Designing a minibinder against a MarR-type protein

A lysine near the end of a helix stands out in this site on an HTH marR-type domain-containing protein, offering a long hydrocarbon stem, a charged tip and an accessible backbone. Around it lie small nonpolar residues and several arginines.

Target sequence: MRFYGGRMNGKATDPAEGVSDSAARAARDLRVVLSRLRRRIREVAQGDELTPPQVSALTLVAKHGAATASALAVAEGVRPQSMATTLAALDRHGLIRRSPDPDDGRRQLVTLTDAGVSRVEGDRQAREEWLARALQDRFTEDERQTVLQGLALLERLTQQ

Starting 92-residue minibinder: MSSRSLDLDEFKELARPLIRQLRRIERAADSGGISPDDARRRARRLARLMRKYYRKFARNHDDDDDSFDDDDLFEGLLYFQFFERLYLKFLR

Backbone model:
């Protein structure tokens, strides 16, 4: 057998110094699985009254609290006219309103209505219910317990 | 460095006094103790602060995350929307 560059068993997949193979694999798999799961959960919606861009804009309004249409367009990375169309649709659904900007009374701020808040809550509930149902239907009790143990371990990564 | 974000408890500690102050302004205006214009001016100052604090709080959630599933984030939204509902009364 040939030696690789002066190392007896040098491999291109050798982990970083001090990192085991299992830790490296777990780190990669965790990132991939979380990304895919987050995407799937995000696709869960309460009904189909709103398009994906409309749902995204509603969430953005909720996160800003109060924002101009131009600020929302910048944050979403879309043209002002595209955001204006999306916000007009949310307004027609009764999910947002406009009010004068406290800093400049000639500008309008977009905020959620009570119906908009209820829609955000309903979407949250639908995603949680879907996830619980999926765990019930696709896993045995033993498998759910294994998931819970894994989650408890992963909680350590969220600690400061 | 970018502005420091707030956790839920920090946000609530800042938000509650603003809500109390807005209610005091509302009562003073209702009783004729201050003019409607003066009430709006004071309410605008509080709205500016509340918006600032909510934005700092909401930034505690990753900017790349476009979900609104976090329970703390939603509770903060309810505080903000309660204030906004009161504030809108002053804009008539």
């Amino acid at each position: 057998m040939r030696f690789y560059g002066g190392r007896m068993n040098g491999k291109a997949t050798d982990p970083a110094e001090g990192v085991s193979d299992s830790a490296a694999r777990a780190a990669r798999d965790l990132r991939v699985v979380l990304s895919r799961l987050r995407r799937r959960i995000r696709e869960v919606a309460q009904g189909d009254e709103l398009t994906p861009p409309q749902v995204s804009a509603l969430t953005l309004v909720a996160k800003h609290g109060a924002a101009t249409a131009s600020a929302l367009a910048v944050a979403e990375g879309v043209r002002p006219q595209s955001m204006a169309t999306t916000l007009a649709a949310l307004d027609r659904h009764g999910l947002i309103r406009r009010s004068p900007d406290p800093d400049d009374g000639r500008r309008q701020l977009v905020t959620l209505t009570d119906a908009g808040v209820s829609r955000v809550e309903g979407d949250r509930q639908a995603r949680e219910e879907w996830l619980a149902r999926a765990l019930q239907d696709r896993f045995t009790e033993d498998e759910r317990q294994t998931v819970l143990q894994g989650l408890a371990l992963l909680e350590r990564l969220t600690q400061q | 460095m970018s502005s420091r974000s707030l956790d839920l408890d920090e946000f609530k500690e800042l938000a509650r006094p603003l809500i109390r102050q807005l209610r005091r302004i509302e009562r003073a205006a209702d009783s004729g103790g201050i003019s409607p214009d003066d009430a709006r001016r004071r309410a605008r100052r509080l709205a500016r602060l509340m918006r600032k604090y909510y934005r700092k709080f909401a930034r505690n959630h990753d900017d790349d995350d476009d979900s609104f599933d976090d329970d703390d984030l939603f509770e903060g939204l309810l505080y903000f929307q309660f204030f906004e509902r009161l504030y809108l009364k002053f804009l008539r």

Nothing here has been measured; every structure and outcome is computed. Each mutant is made from and compared with the current lead, initially the starting design, and its substitutions are kept only where stated. Residues belong to the binder unless marked as the target's.

1. What does p.Ser5Pro + p.Arg40Lys + p.Leu88Thr do, given that Leu88 in helix 3 rests on target Arg97, while loop residue Ser5 and helix 2 residue Arg40 have no lasting target contact? Prediction: The mutant is predicted to boost binding and becomes the current lead. Thr88 only grazes target Arg97, and the other two stay off the interface. Arg48 shifts its packing from target Asp103 to Pro102, Ala58 meets target Lys63, and Phe74 leaves target Val117. No single substitution can be credited.

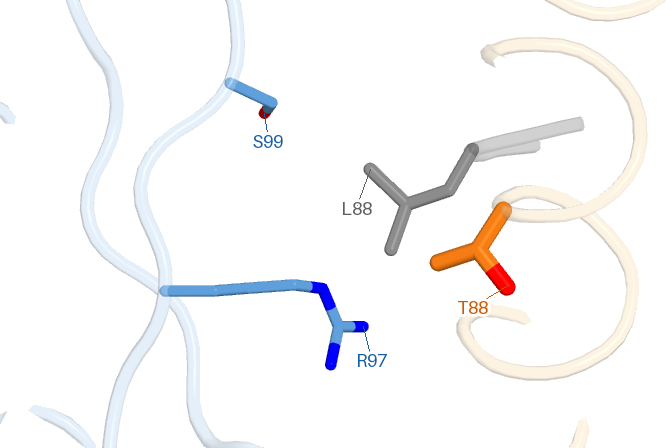
The p.Leu88Thr site, with the old side chain gray, the new one orange, and target Arg97 and Ser99 blue. Here and below, any dashes link polar atoms that lie close in one sampled model; a bond that most other predictions lack is treated as absent in the text.

2. Loop residue Asp70 brushes target Arg124, as Thr88 does target Arg97. How does p.Asp70Val + p.Thr88Asp fare? Prediction: Predicted affinity is far lower, and the binder cannot be placed reliably. Removing a negative charge near an arginine may contribute, but either substitution could be responsible.

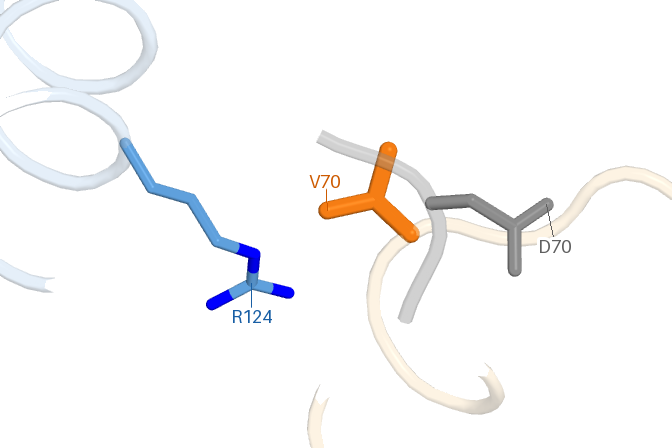
The p.Asp70Val substitution beside target Arg124.

3. Arg85 in helix 3 forms a salt bridge with target Asp114. What follows from p.Arg85Met? Prediction: Predicted binding is greatly reduced. Met85 makes no lasting contact, and Ala58 leaves target Lys63, although Phe74 regains target Val117. Methionine is long but uncharged, so the missing ion pair is the likely cause.

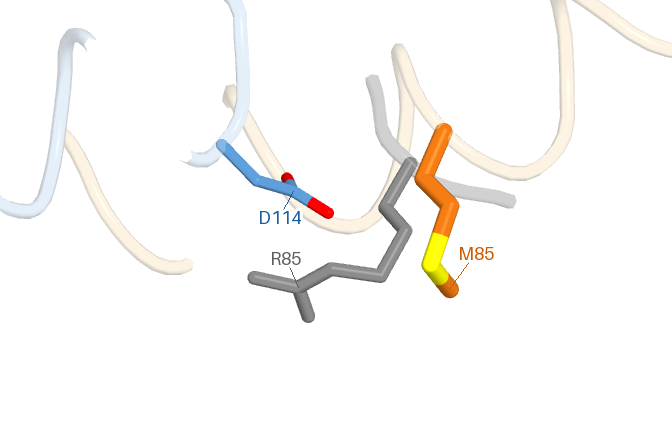
The p.Arg85Met substitution beside target Asp114.

4. What is the effect of p.Asp66Glu + p.Phe68Gln + p.Phe74Trp? In the loop, Asp66 has no steady partner, while Phe68 nestles among target Thr59, Ala62, Lys63 and Val120, with a backbone hydrogen bond to target Arg124. Phe74 in helix 3 lies against target Val120, Glu121 and Arg124. Prediction: The combination is predicted to diminish binding sharply. Gln68 disengages, Glu66 skims target Arg38, and Trp74 meets target Ala62, Val120 and Arg124. A polar amide probably cannot replace the ring's nonpolar packing, though the bulkier tryptophan may share the blame.

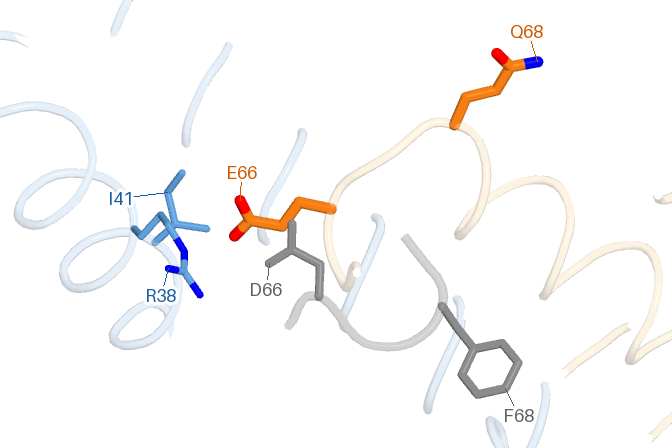
The p.Phe68Gln and p.Asp66Glu substitutions with target Arg38 and Ile41.

5. Loop residue Asp69 lightly touches target Ile41, Arg124 and Arg127. What happens with p.Asp69Leu? Prediction: Predicted affinity is lower. Leu69 settles against target Ala62, Lys63 and Arg124, while Phe68 loses target Thr59 and Ala62. The leucine seems to compete with its neighbor for one nonpolar patch, and it also removes a charge suited to the nearby arginines.

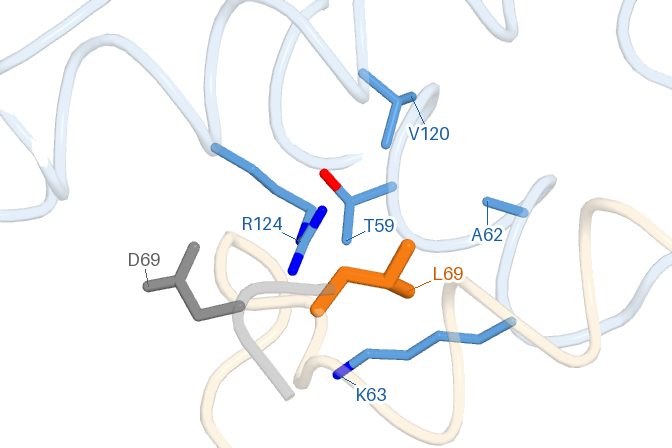
The p.Asp69Leu substitution with target Thr59, Ala62, Lys63, Val120 and Arg124.

6. Arg55 in helix 2 hydrogen-bonds to the backbone of target Lys63 and leans on target His64. Phe68 occupies its nonpolar patch, with Asp69 near the target's arginines. What does p.Arg55His + p.Phe68Tyr + p.Asp69Glu bring? Prediction: Predicted binding is much reduced. His55 loses contact, and Tyr68 meets target Thr59 and Arg127 but gives up target Ala62, Lys63 and Val120. A salt bridge from Glu69 to target Arg127 apparently cannot offset these losses.

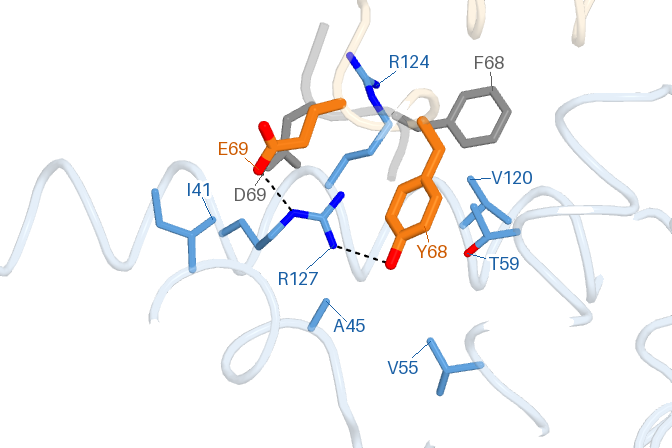
The p.Phe68Tyr and p.Asp69Glu substitutions with target residues including Thr59, Val120, Arg124 and Arg127.

7. In helix 3, Leu77 contacts target Ala62 and Leu112, and Phe80 covers target Gly65. How does p.Phe68Asp + p.Leu77Trp + p.Phe80Tyr, which also replaces the ring on target Val120, compare? Prediction: Predicted affinity is much lower, with no dependable model of the complex. A charge on the nonpolar patch and crowding at position 77 are both plausible causes.

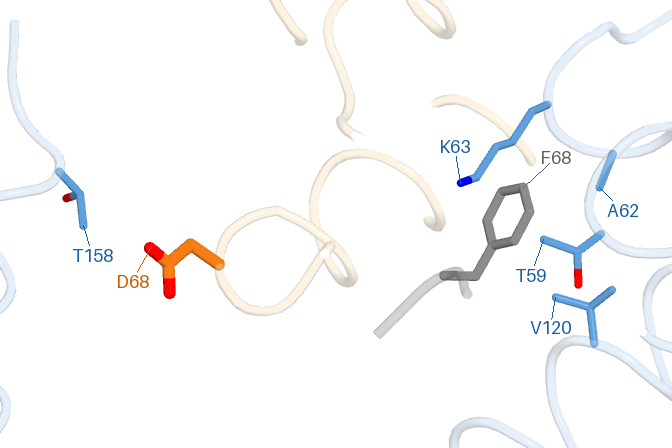
The p.Phe68Asp substitution with target residues including Thr59, Ala62, Lys63 and Val120.

8. Gln81 in helix 3 hydrogen-bonds to the backbone of target Leu112 and touches target Val117, while Phe68 spans target Thr59 and Val120. What comes of p.Phe68Leu + p.Gln81Glu? Prediction: The pair is predicted to diminish binding greatly, leaving the binder's placement uncertain. Leucine offers less surface than phenylalanine, and glutamate lacks the amide that donates a hydrogen bond; either could matter.

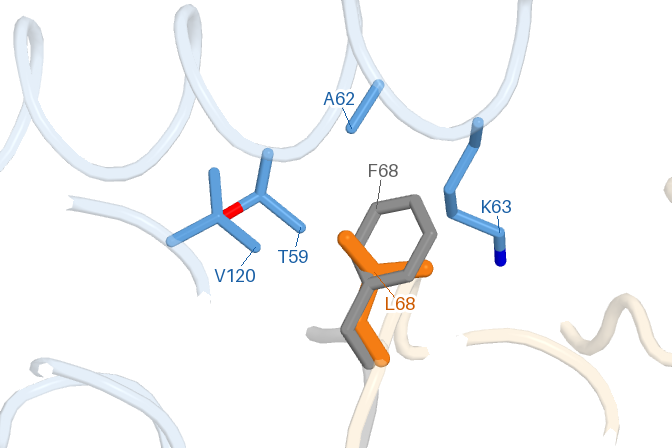
The p.Phe68Leu substitution with target Thr59, Ala62, Lys63 and Val120.

9. What if Arg85, the salt-bridge partner of target Asp114, undergoes p.Arg85Lys? Prediction: Predicted binding is reduced. Lys85 keeps the bridge, though Arg48 loses target Pro102. The penalty is smaller than with methionine, suggesting that charge supplies part of the benefit and arginine's reach or broad hydrogen-bonding head adds more.

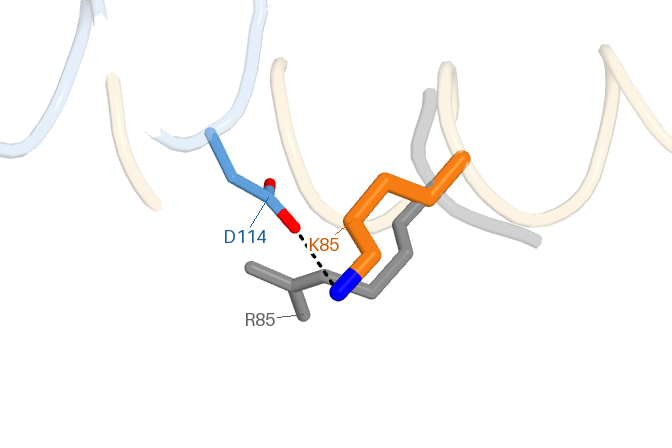
The p.Arg85Lys substitution beside target Asp114.

10. At opposite ends of helix 3, Asp71 pairs with target Arg124 and Leu91 grazes target Ser99. What does p.Asp71Pro + p.Leu91Gln do? Prediction: This mutant has lower predicted affinity. Gln91 gains a hydrogen bond to the backbone of target Pro100, but Pro71 cannot form the salt bridge. Phe68 also loses its bond to target Arg124, and Phe74 leaves target Val120. Those losses probably outweigh the gain.

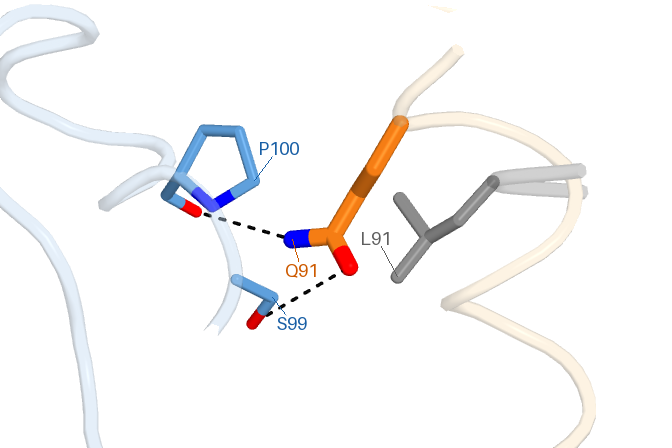
The p.Leu91Gln substitution near target Ser99 and Pro100.

11. His61 in helix 2 makes a backbone hydrogen bond with target Lys63, and Gln81 engages target Leu112 and Val117. How does p.His61Tyr + p.Gln81Asn perform? Prediction: Predicted binding is severely reduced, and no trustworthy arrangement emerges. Asparagine, one carbon shorter than glutamine, may fail to reach the target, but this mutant alone cannot separate the two substitutions.

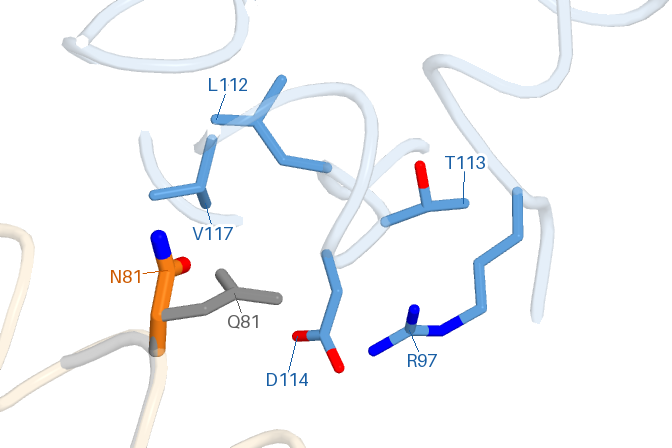
The p.Gln81Asn substitution with target Arg97, Leu112, Thr113, Asp114 and Val117.

12. Loop residue Asp7 has no regular target partner, and His61 has its backbone bond with target Lys63. What results from p.Asp7Ser + p.His61Phe? Prediction: Predicted affinity is higher, and both substitutions join the current lead. Phe61 keeps the bond, Ser7 remains unengaged, and Arg48 loses target Pro102. These contacts do not explain the gain.

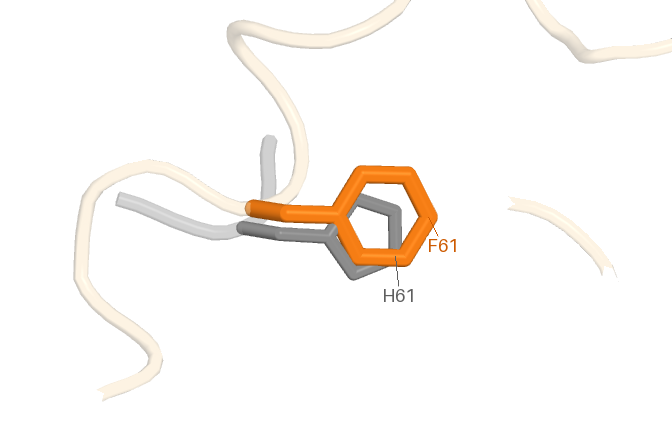
The p.His61Phe substitution, with no target residue near enough to draw.

13. Lys52 in helix 2 has no lasting contact, loop residue Ser67 hydrogen-bonds to target Arg127, and Gln81 rests on target Val117. What about p.Lys52Pro + p.Ser67Asp + p.Gln81Asn? Prediction: Together they are predicted to diminish binding steeply, with no clear docking position. Proline may break helix 2, and the shortened residue 81 is again a suspect.

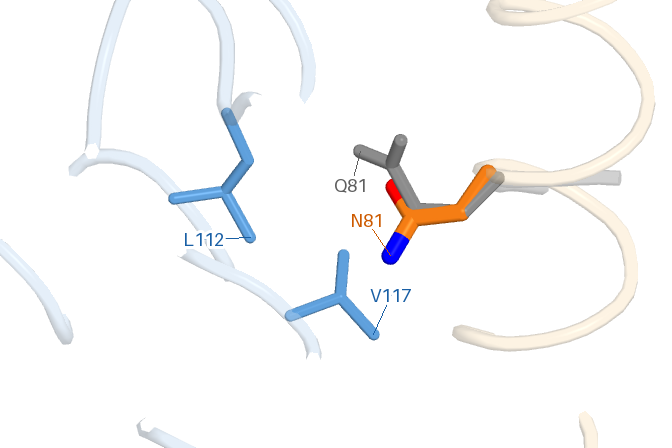
The p.Gln81Asn substitution near target Leu112 and Val117.

14. Arg51 in helix 2 lies against target Ala66. What is the effect of p.Arg51Tyr? Prediction: Predicted affinity is far lower, and the complex cannot be modelled with confidence. A broad, rigid ring may fit poorly against this target loop, though no reliable contacts are available to confirm that.

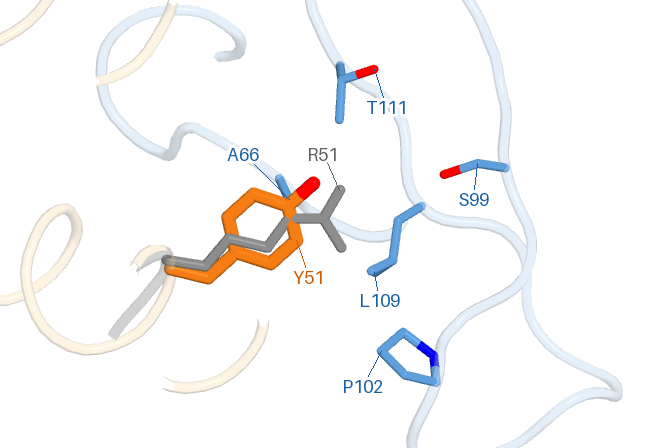
The p.Arg51Tyr substitution with target Ala66, Ser99, Pro102, Leu109 and Thr111.

15. In the current lead, Asp66 forms salt bridges with target Arg38 and Arg42, and Gln81 touches target Val117. How does p.Asp66Tyr + p.Gln81Val fare? Prediction: Predicted binding is greatly reduced, and the binder's position is unresolved. Tyrosine lacks the charge for those bridges, while valine is short and has no amide, so both may contribute.

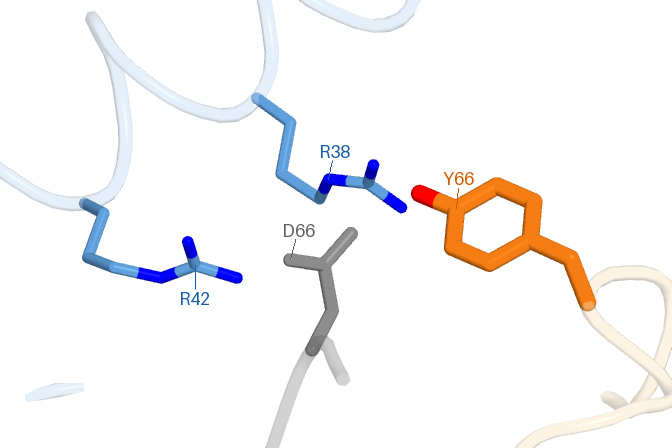
The p.Asp66Tyr substitution beside target Arg38 and Arg42.

16. Loop residue Asp65 only brushes target Arg42. What does p.Asp65Pro do? Prediction: Predicted binding is improved, and Pro65 enters the current lead. It makes just glancing contact with target Arg38, Arg42 and Thr59. Proline restricts the backbone, so it may steady the loop that presents Asp66 and Phe68.

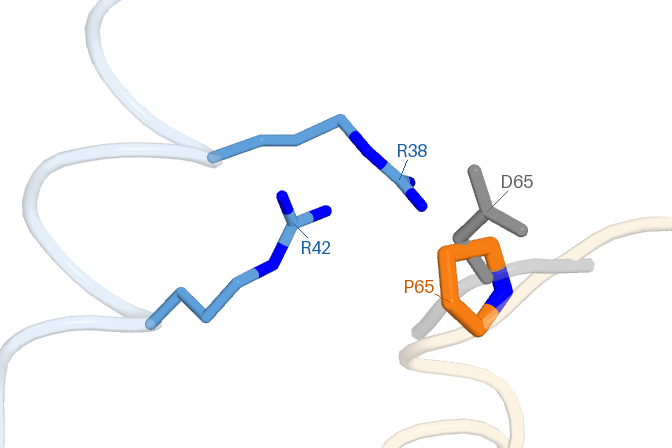
The p.Asp65Pro substitution beside target Arg38 and Arg42.

17. Phe61 holds a backbone hydrogen bond with target Lys63. What follows from p.Phe61Tyr? Prediction: Predicted binding is essentially unchanged, so Phe61 stays. Tyr61 keeps the bond, which needs no particular ring. This tolerance points to p.Gln81Asn as the likelier problem in mutant 11.

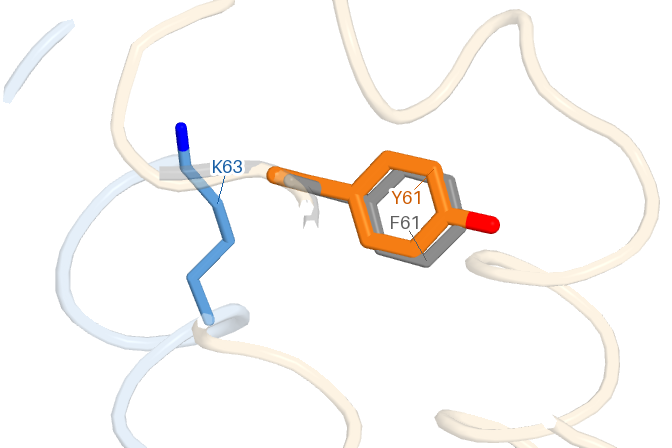
The p.Phe61Tyr substitution near target Lys63.

18. Glu10 in helix 1 has no steady contact, Arg51 meets target Ala66, and Glu84 in helix 3 skims target Thr111. What happens with p.Glu10Gln + p.Arg51Ile + p.Glu84Met? Prediction: Predicted affinity is about the same, and the current lead stands. Ile51 touches target Ala66 and Pro102, Ala47 also reaches that proline, and Gln10 and Met84 behave like their predecessors. Taken with mutant 14, this suggests that shape matters more than charge at position 51.

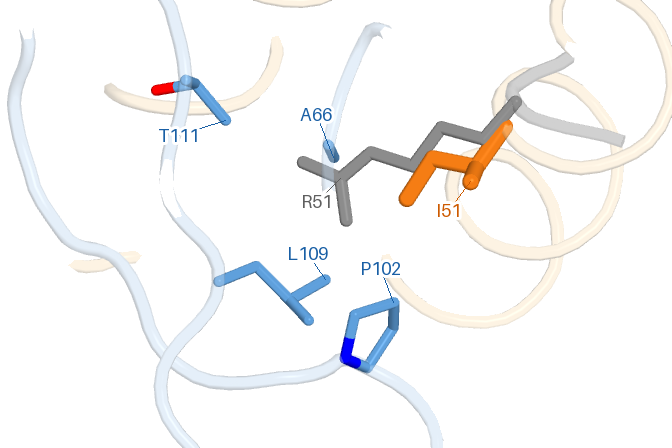
The p.Arg51Ile substitution with target Ala66, Pro102, Leu109 and Thr111.

The best design is mutant 16, carrying p.Ser5Pro + p.Asp7Ser + p.Arg40Lys + p.His61Phe + p.Asp65Pro + p.Leu88Thr. Its predicted affinity is far higher than the starting design's, and its interface is modelled with confidence.

Final sequence: MSSRPLSLDEFKELARPLIRQLRRIERAADSGGISPDDAKRRARRLARLMRKYYRKFARNFDDDPDSFDDDDLFEGLLYFQFFERLYTKFLR

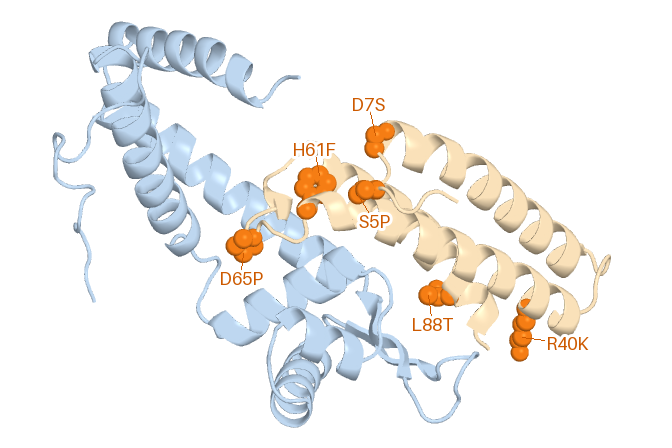
The final complex, with the target pale blue, the binder pale orange and side chains that differ from the start as orange spheres.

The predictions favor a nonpolar center, with Phe68 on target Thr59, Ala62, Lys63 and Val120, supported by Phe74, Leu77 and Phe80. Around it, Tyr54, Arg55 and Gln81 hydrogen-bond to the target's backbone at Ala62, Lys63 and Leu112, respectively. Complementary charges line the rim: Asp64, Asp66, Asp69 and Asp71 face the target's arginines, Arg48 pairs with target Asp103, and Arg85 suits target Asp114 better than lysine or methionine does.

They disfavor leucine at position 69, tyrosine at 51 and loss of the charge at 85. Every mutant replacing Phe68 or Gln81 also has much lower predicted affinity, although neither residue is changed alone. The predicted gains come from preserving these main contacts and adjusting lightly engaged positions, most clearly with proline at 65 in the binding loop.